User: The target is a DUF1795 domain-containing protein from Planctomycetota, and the binder is a nanobody.

Target sequence: MPAEYNNRGIRFQYPENWRVEEDDLWTGRHSVTVYSPEGAFWSVSVHPRDTDPHKLADAAVQAMRQEYDTLEVESSPVTIGNRQLIGYEMNFFHLDLICTAQVHCVRTEQGTYVFFAQGWDREFEKYAAVFQAMTTSCLSYVKKLSYWD

Starting nanobody: QVQLQESGGGLVQAGGSLRLSCAASGGTVSDYSMGWFRQAPGKEREFVAASSRSGRSTYYADSVRGRFTISRDNAKNTVYLEMNSLKPEDTAVYYCAAGVPFPFFVGSRRMYRFWGQGTQVTVSS

In silico complex, binder last:
């Protein structure tokens, strides 16, 4: 059964047995992170609407490159409903483990959303549909309000 | 498995300074992002400072920026927190932590896998 998070203008559904934590990101933005029982995670934060989603996605990749010399990066755009999200999939090694991370960004009427997901290679594949469902759920609550239409 | 032990806490007057040490054994500090967290009574553990795994970046909570400095000594397998201009609000148990947070999550305590036992810092007015 899904649970629901709804606070500070961020709303989404997530698996009942996963843990939700509210944190302040290093960037000073409020974020909400959901952890699987095994420690994989999905996270969302919202930036001012005029924030360039490409700059956010690129900054995430740049930060990872500073930490992981062998980072492999692939463009990974996705379409969810009417929205095109830009983003990257990243693969890297840490302490003999293969890790996969994703960042996806989209400008919306209510702000520029940034989604992160990370897990071990097999755990990431295991939970990839869950991550996408949480992103889809989050964006489904974003109002389509346009003064210019 | 890396094991962490903090030391250097104590009682100090407001405006004073302390240096905390975090000695690691059973693992190497250069394999991890290293962080300092603190916990005041009745509050959750909060982020103080972090040094990235590569050593290229340091990060500070807004409440301590400009007053605290995190550093490493890889030869001694030790991480330090130099605390200056201490305030009563800095009173807490200070914990050293090791992990591999995704970079924007260096302040998220769940991203750190290994924790020390803590050292008490008390700042009197």
């Amino acid at each position: 059964m899904p649970a629901e998070y709804n606070n500070r203008g961020i709303r989404f559904q997530y698996p009942e047995n996963w843990r939700v934590e509210e944190d302040d990101l290093w960037t000073g933005r409020h974020s909400v992170t959901v952890y699987s029982p095994e420690g994989a995670f999905w996270s969302v934060s919202v930036h001012p609407r005029d924030t360039d989603p490409h700059k956010l996605a690129d900054a995430a990749v740049q930060a990872m490159r500073q930490e992981y010399d062998t980072l492999e990066v692939e463009s990974s755009p996705v379409t969810i409903g009417n929205r095109q999200l830009i983003g990257y999939e990243m693969n890297f090694f840490h302490l003999d483990l293969i890790c996969t991370a994703q960042v996806h960004c989209v400008r919306t009427e209510q702000g520029t959303y940034v989604f992160f997901a990370q897990g071990w290679d097999r755990e990431f594949e295991k939970y990839a549909a869950v991550f996408q469902a949480m992103t889809t759920s989050c964006l489904s609550y974003v109002k389509k309000l346009s003064y210019w239409d | 498995q890396v094991q962490l032990q903090e030391s250097g806490g104590g009682l100090v007057q407001a405006g004073g300074s302390l240096r905390l040490s975090c000695a690691a054994s059973g693992g190497t500090v250069s394999d991890y992002s290293m962080g300092w967290f603190r916990q005041a009574p009745g509050k959750e553990r909060e982020f103080v400072a972090a040094s990235s795994r590569s050593g290229r970046s340091t990060y500070y909570a807004d409440s301590v920026r400009g007053r605290f400095t995190i550093s490493r000594d890889n030869a001694k397998n030790t991480v330090y927190l130099e605390m200056n201009s201490l305030k009563p609000e800095d009173t807490a148990v200070y914990y050293c932590a090791a992990g591999v947070p995704f970079p924007f999550f260096v302040g998220s305590r769940r991203m750190y896998r290994f924790w020390g036992q803590g050292t008490q810092v008390t700042v009197s007015s």

What is the site like?

Expert: The target offers a hydrophobic surface including Leu25, Phe41, Met64 and Phe116. Around it lie an acidic stretch from Glu21 to Asp24, Trp26 in a loop and Glu67 on a helix. Numbering runs sequentially along each chain, without an antibody scheme. All structures and binding effects here are computed, not measured.

User: In the binder, CDR2 Arg56 hydrogen-bonds to the backbone of target Gln66, and CDR3 Arg109 forms a salt bridge with target Glu21. Would the R56K/R109A variant lose grip?

Expert: No, its predicted grip stays about the same. Neither new residue keeps a steady contact, but binder Ser108 gains a hydrogen bond to Glu21, which may compensate. The starting design stays.

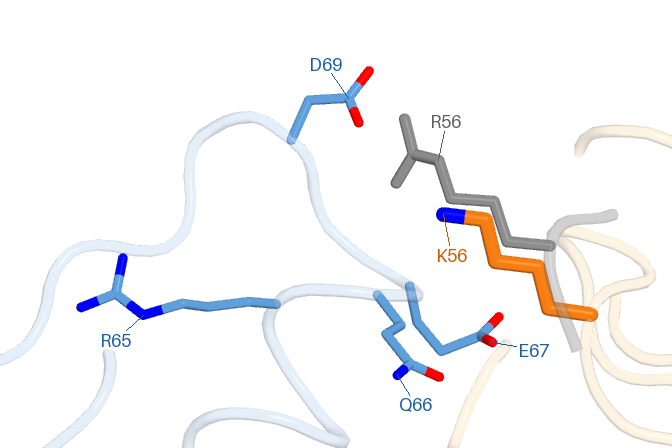
R56K near target Gln66 and Asp69, with the old side chain gray, the new one orange and target residues blue. Throughout, dashed lines are the polar contacts of just the one model drawn; some don't hold up in repeat predictions, and the text doesn't count them.

User: Ser108 in CDR3 hydrogen-bonds to target Asp23. Would S108N make the binder better?

Expert: Probably not; it is predicted to be worse. The variant cannot be placed reliably on the target, so a poor fit of the longer amide is only a guess.

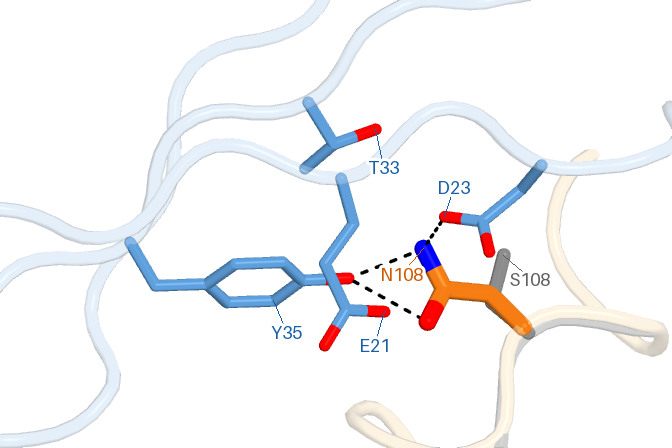
S108N beside target Glu21 and Asp23.

User: CDR3 Phe102 rests against target Met64, Met90, Ala101 and Phe116. How does F102I affect the thermodynamic favourability of binding?

Expert: It is predicted to be essentially unaffected. Ile102 meets target Phe41, Phe116 and Gln118, while binder Asp31 leaves target Leu95. One set of packing contacts seems to replace another.

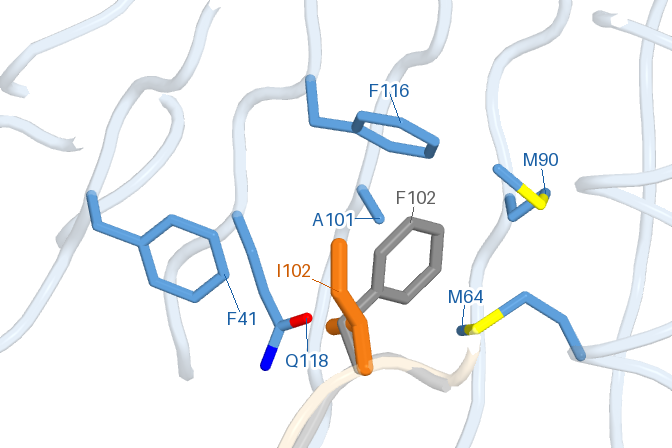
F102I among target Phe41, Met64, Phe116 and Gln118.

User: CDR1 Asp31 touches target Leu95, and CDR2 Ser52 hydrogen-bonds to target Glu67. Does the nanobody bind better with D31Q/S52R?

Expert: No, the prediction is worse, with no dependable binding geometry. Arginine may be too bulky for serine's place despite the attractive charge, but either substitution could be responsible.

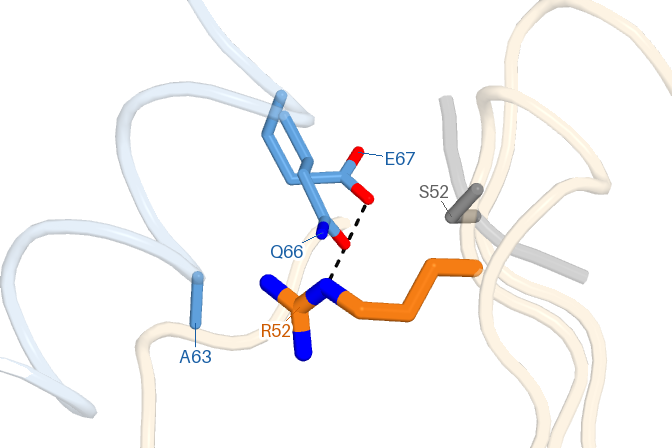
S52R near target Gln66 and Glu67.

User: CDR1 Tyr32 also lies against target Leu95. Would the Y32M variant lose grip?

Expert: Yes, its grip is expected to loosen. Its position on the target is uncertain, so contacts offer no explanation; perhaps the ring supports the loop better than a flexible methionine.

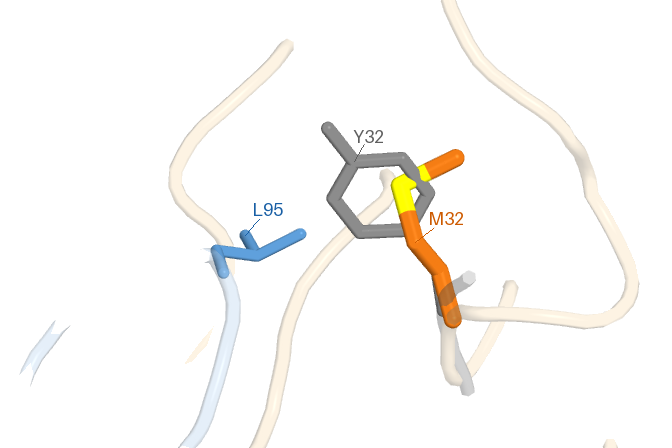
Y32M beside target Leu95.

User: Returning to binder Asp31 and Ser52, which contact target Leu95 and Glu67 respectively, would D31Y/S52R make the binder better?

Expert: Probably not; it looks worse in the predictions, and no trustworthy complex emerges. Both variants containing S52R fall behind, which casts suspicion on arginine without isolating it.

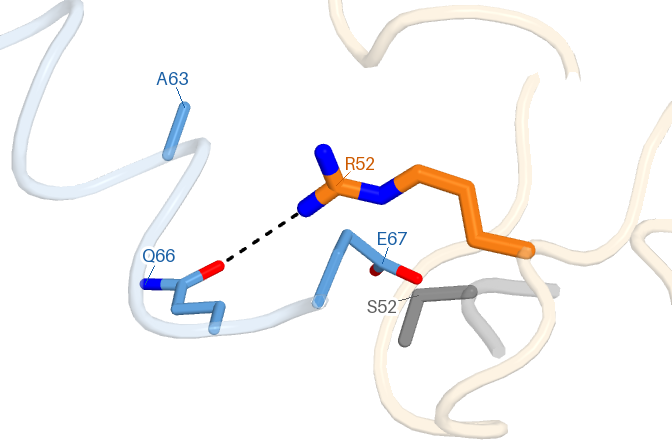
S52R alongside target Ala63, Gln66 and Glu67.

User: Binder Phe102 still contacts target Met64, Met90, Ala101 and Phe116. What does F102W do to the favourability of binding?

Expert: Computed favourability hardly changes, so the starting design remains the best so far. Trp102 keeps Met64 and Phe116 but not the others, suggesting that a larger ring adds little.

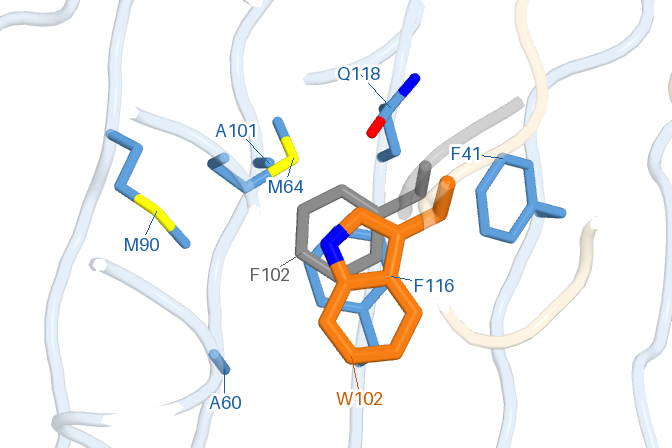
F102W among target Met64, Met90, Ala101 and Phe116.

User: In that same hydrophobic patch, does the nanobody bind better with F102L?

Expert: Yes, it is predicted to bind better, and this becomes the best design so far. Leu102 contacts target Phe41, Met64, Phe92 and Gln118. Since isoleucine brings no gain, shape probably matters more than hydrophobicity alone.

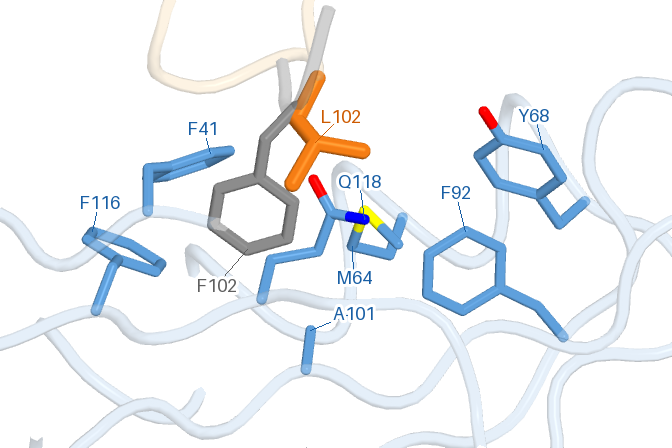
F102L among target Phe41, Met64, Phe92 and Gln118.

User: With Leu102 in place, CDR2 Tyr59 leans on target Trp26, and CDR3 Arg110 on target Glu21. Would the Y59W/R110S variant lose grip?

Expert: Yes, its modelled grip loosens, and the pair is set aside. The binding arrangement is too uncertain to show why, or which substitution matters.

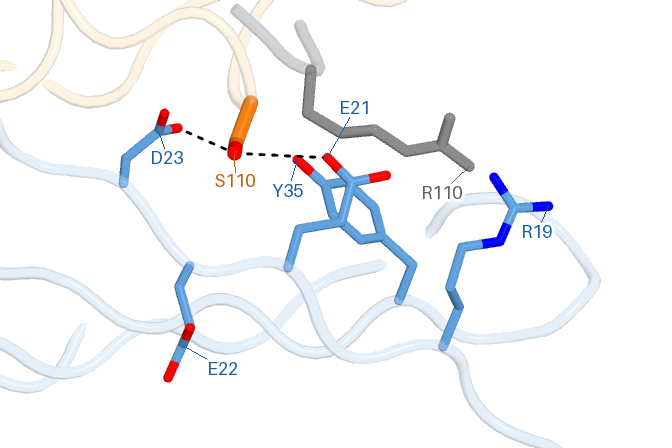
R110S near target Glu21, Asp23 and Tyr35.

User: Binder Leu102 touches target Phe41, Met64, Phe92 and Gln118, and binder Arg110 still meets Glu21. Would L102P/R110S make the binder better?

Expert: Probably, yes; the predicted gain is large, and both substitutions carry forward. Pro102 sits against target Phe41 and Phe116. Ser110 still touches Glu21 and hydrogen-bonds to target Asp23 and Tyr35. Target Asp24 also gains backbone hydrogen bonds with binder Ser108 and a salt bridge with binder Arg109.

Proline may stiffen CDR3 while the small serine lets it settle against the acidic strand. Neither earns the credit alone, especially as R110S also appears in the preceding, poorer variant.

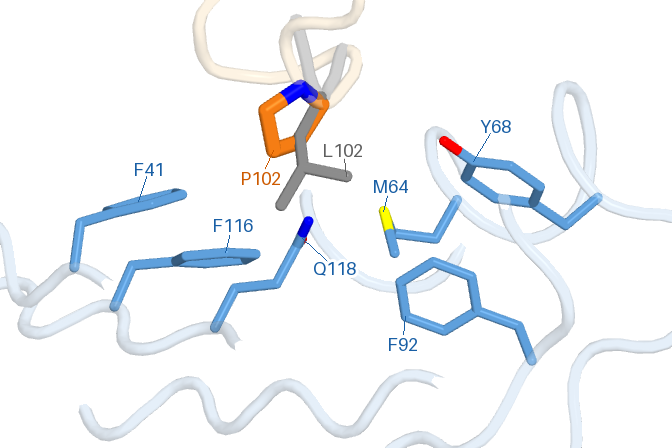
L102P among target Phe41, Met64 and Phe116.

User: Binder Tyr59 contacts target Trp26, and CDR3 Val100 contacts target His94. How is the favourability of binding affected by Y59W/V100D?

Expert: It is predicted to go up, making this the best design so far. Trp59 stays against Trp26, and Asp100 hydrogen-bonds to His94. Target Glu67 gains a hydrogen bond from binder Ser57 but loses those from the backbones of binder Arg53 and Ser54, while Pro102 leaves target Phe116.

A polar partner for histidine and a broader ring against Trp26 could both help. Y59W also occurs in a losing pair, so its own effect is unclear.

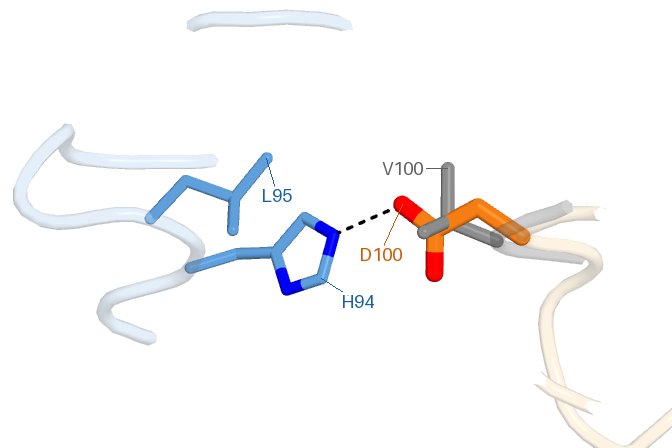
V100D beside target His94 and Leu95.

User: CDR3 Met111 nestles against target Tyr35 and Phe41. Does the nanobody bind better with M111A?

Expert: No, predicted binding is far worse. Ala111 only grazes Tyr35 and no longer reaches Phe41. Other contacts shift too, but the likely cause is the loss of a long nonpolar side chain covering these rings.

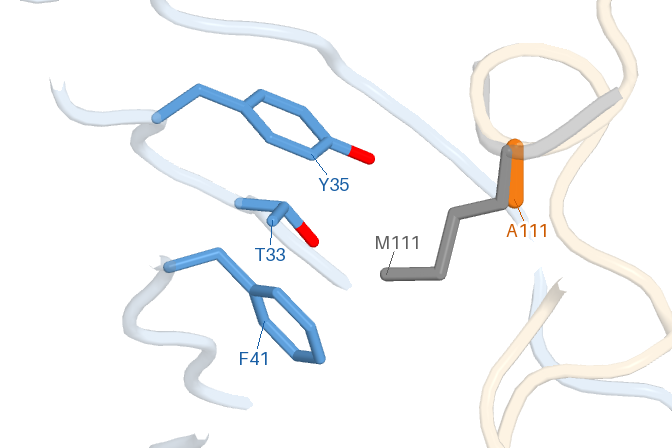
M111A beside target Tyr35 and Phe41.

User: Binder Trp59 lies against target Trp26, while CDR3 Gly107 just brushes target Asp24, Leu25 and Trp26. Would the W59F/G107M variant lose grip?

Expert: Yes, its computed grip loosens sharply. Met107 reaches Trp26, but Phe59 has no lasting contact, binder Val106 loses Trp26, and CDR2's bonds to target Glu67 rearrange. Methionine may displace useful packing, or the smaller ring may fall short.

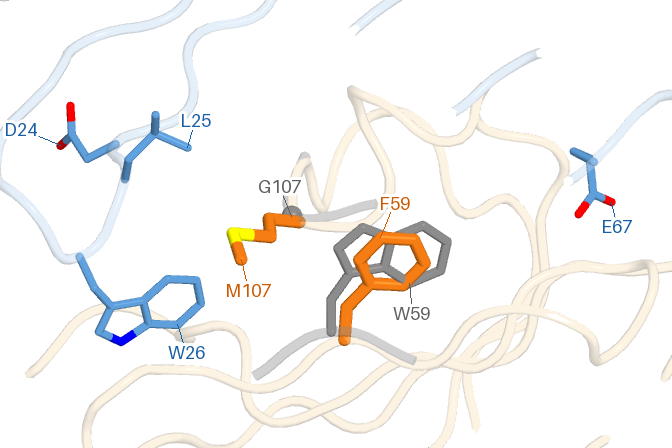
G107M and W59F with target Asp24, Leu25, Trp26 and Glu67.

User: CDR3 Phe104 contacts target Leu25 and Val114, and binder Ser110 hydrogen-bonds to target Asp23 and Tyr35. Would F104S/S110L make the binder better?

Expert: Probably not; it is predicted to be much worse. Ser104 only skims target Leu25 and Trp26. Leu110 touches target Glu21 and Tyr35 without serine's hydrogen bonds, and binder Ser108 trades its bonds to target Asp24 for bonding to Asp23. Lost hydrophobic burial and a disrupted polar network could each contribute.

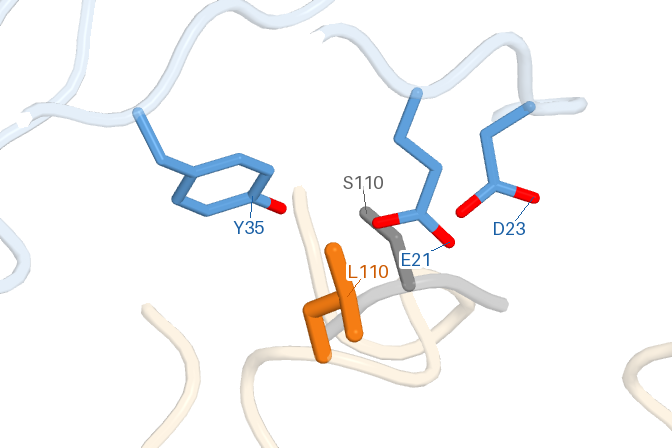
S110L among target Glu21, Asp23 and Tyr35.

User: CDR2 Ser57 hydrogen-bonds to target Glu67. Binder Ser108 touches target Asp23 and bonds to the Asp24 backbone through both its own backbone and its hydroxyl. How does S57P/S108A affect the favourability of binding?

Expert: It goes down in the predictions. Pro57 loses the Glu67 bond and scarcely reaches target Gln66. Ala108 keeps the Asp23 contact and backbone pairing, but lacks the hydroxyl bond. Either missing hydroxyl may matter, and proline might also strain CDR2.

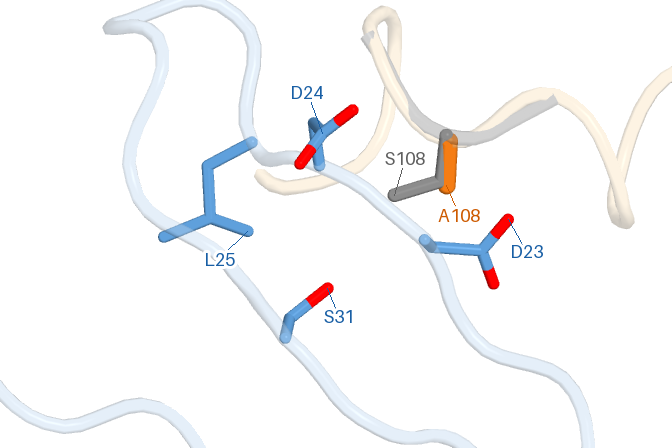
S108A beside target Asp23 and Asp24.

User: Binder Gly107 lightly touches target Asp24 through Trp26, and binder Ser108 holds Asp23 and Asp24. Does the nanobody bind better with G107S/S108D?

Expert: No, it is expected to bind far worse. Ser107 bonds to the Asp24 backbone and binder Arg109 gains a salt bridge with Asp23, but Asp108 loses serine's bonds and puts a negative charge beside Asp23. Binder Phe104 also leaves target Leu25 and Val114. Repulsion is a plausible cause, though replacing glycine may distort the loop too.

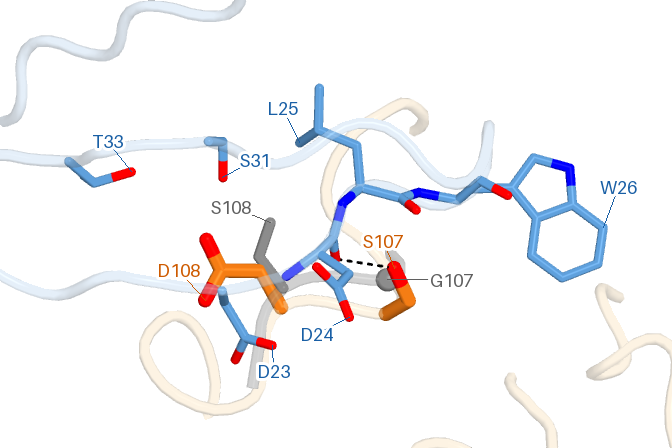
S108D and G107S near target Asp23, Asp24 and Leu25.

User: Which design is best overall?

Expert: The one carrying Y59W/V100D/F102P/R110S relative to the start. It is predicted to bind far better than the starting nanobody, with a confidently modelled interface.

Final sequence: QVQLQESGGGLVQAGGSLRLSCAASGGTVSDYSMGWFRQAPGKEREFVAASSRSGRSTWYADSVRGRFTISRDNAKNTVYLEMNSLKPEDTAVYYCAAGDPPPFFVGSRSMYRFWGQGTQVTVSS

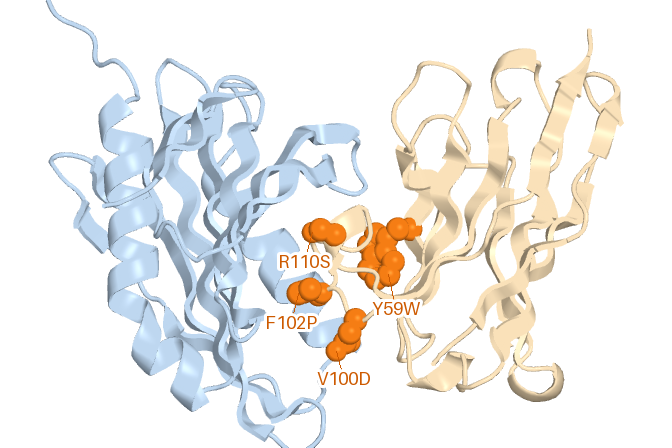
The whole final complex, with the target pale blue, the binder pale orange and side chains that differ from the start as orange spheres.

User: What does this target want from a binder?

Expert: The predictions favour a CDR3 that covers the target's hydrophobic surface with Pro102, Pro103, Phe104, Phe105 and Met111. Single substitutions support a long nonpolar side chain at 111 and a suitable shape at 102, where leucine beats phenylalanine and extra bulk adds nothing. Proline there does better still in combination with Ser110.

Along the target's acidic strand, they favour small hydrogen-bonding residues, binder Ser108 and Ser110, with Gly107 alongside and Arg109 pairing with target Asp24. Elsewhere, the best design holds target Glu67 with serines at 52, 54 and 57, meets target Trp26 with Phe47, Trp59 and Val106, and offers Asp100 to target His94.

The predictions argue against alanine at binder position 111, asparagine at 108 and methionine at 32. On the less certain evidence of paired substitutions, they also discourage arginine at 52, proline at 57, a small polar residue at 104, added bulk at 107, negative charge at 108, and removing the hydroxyls at 108 or 110.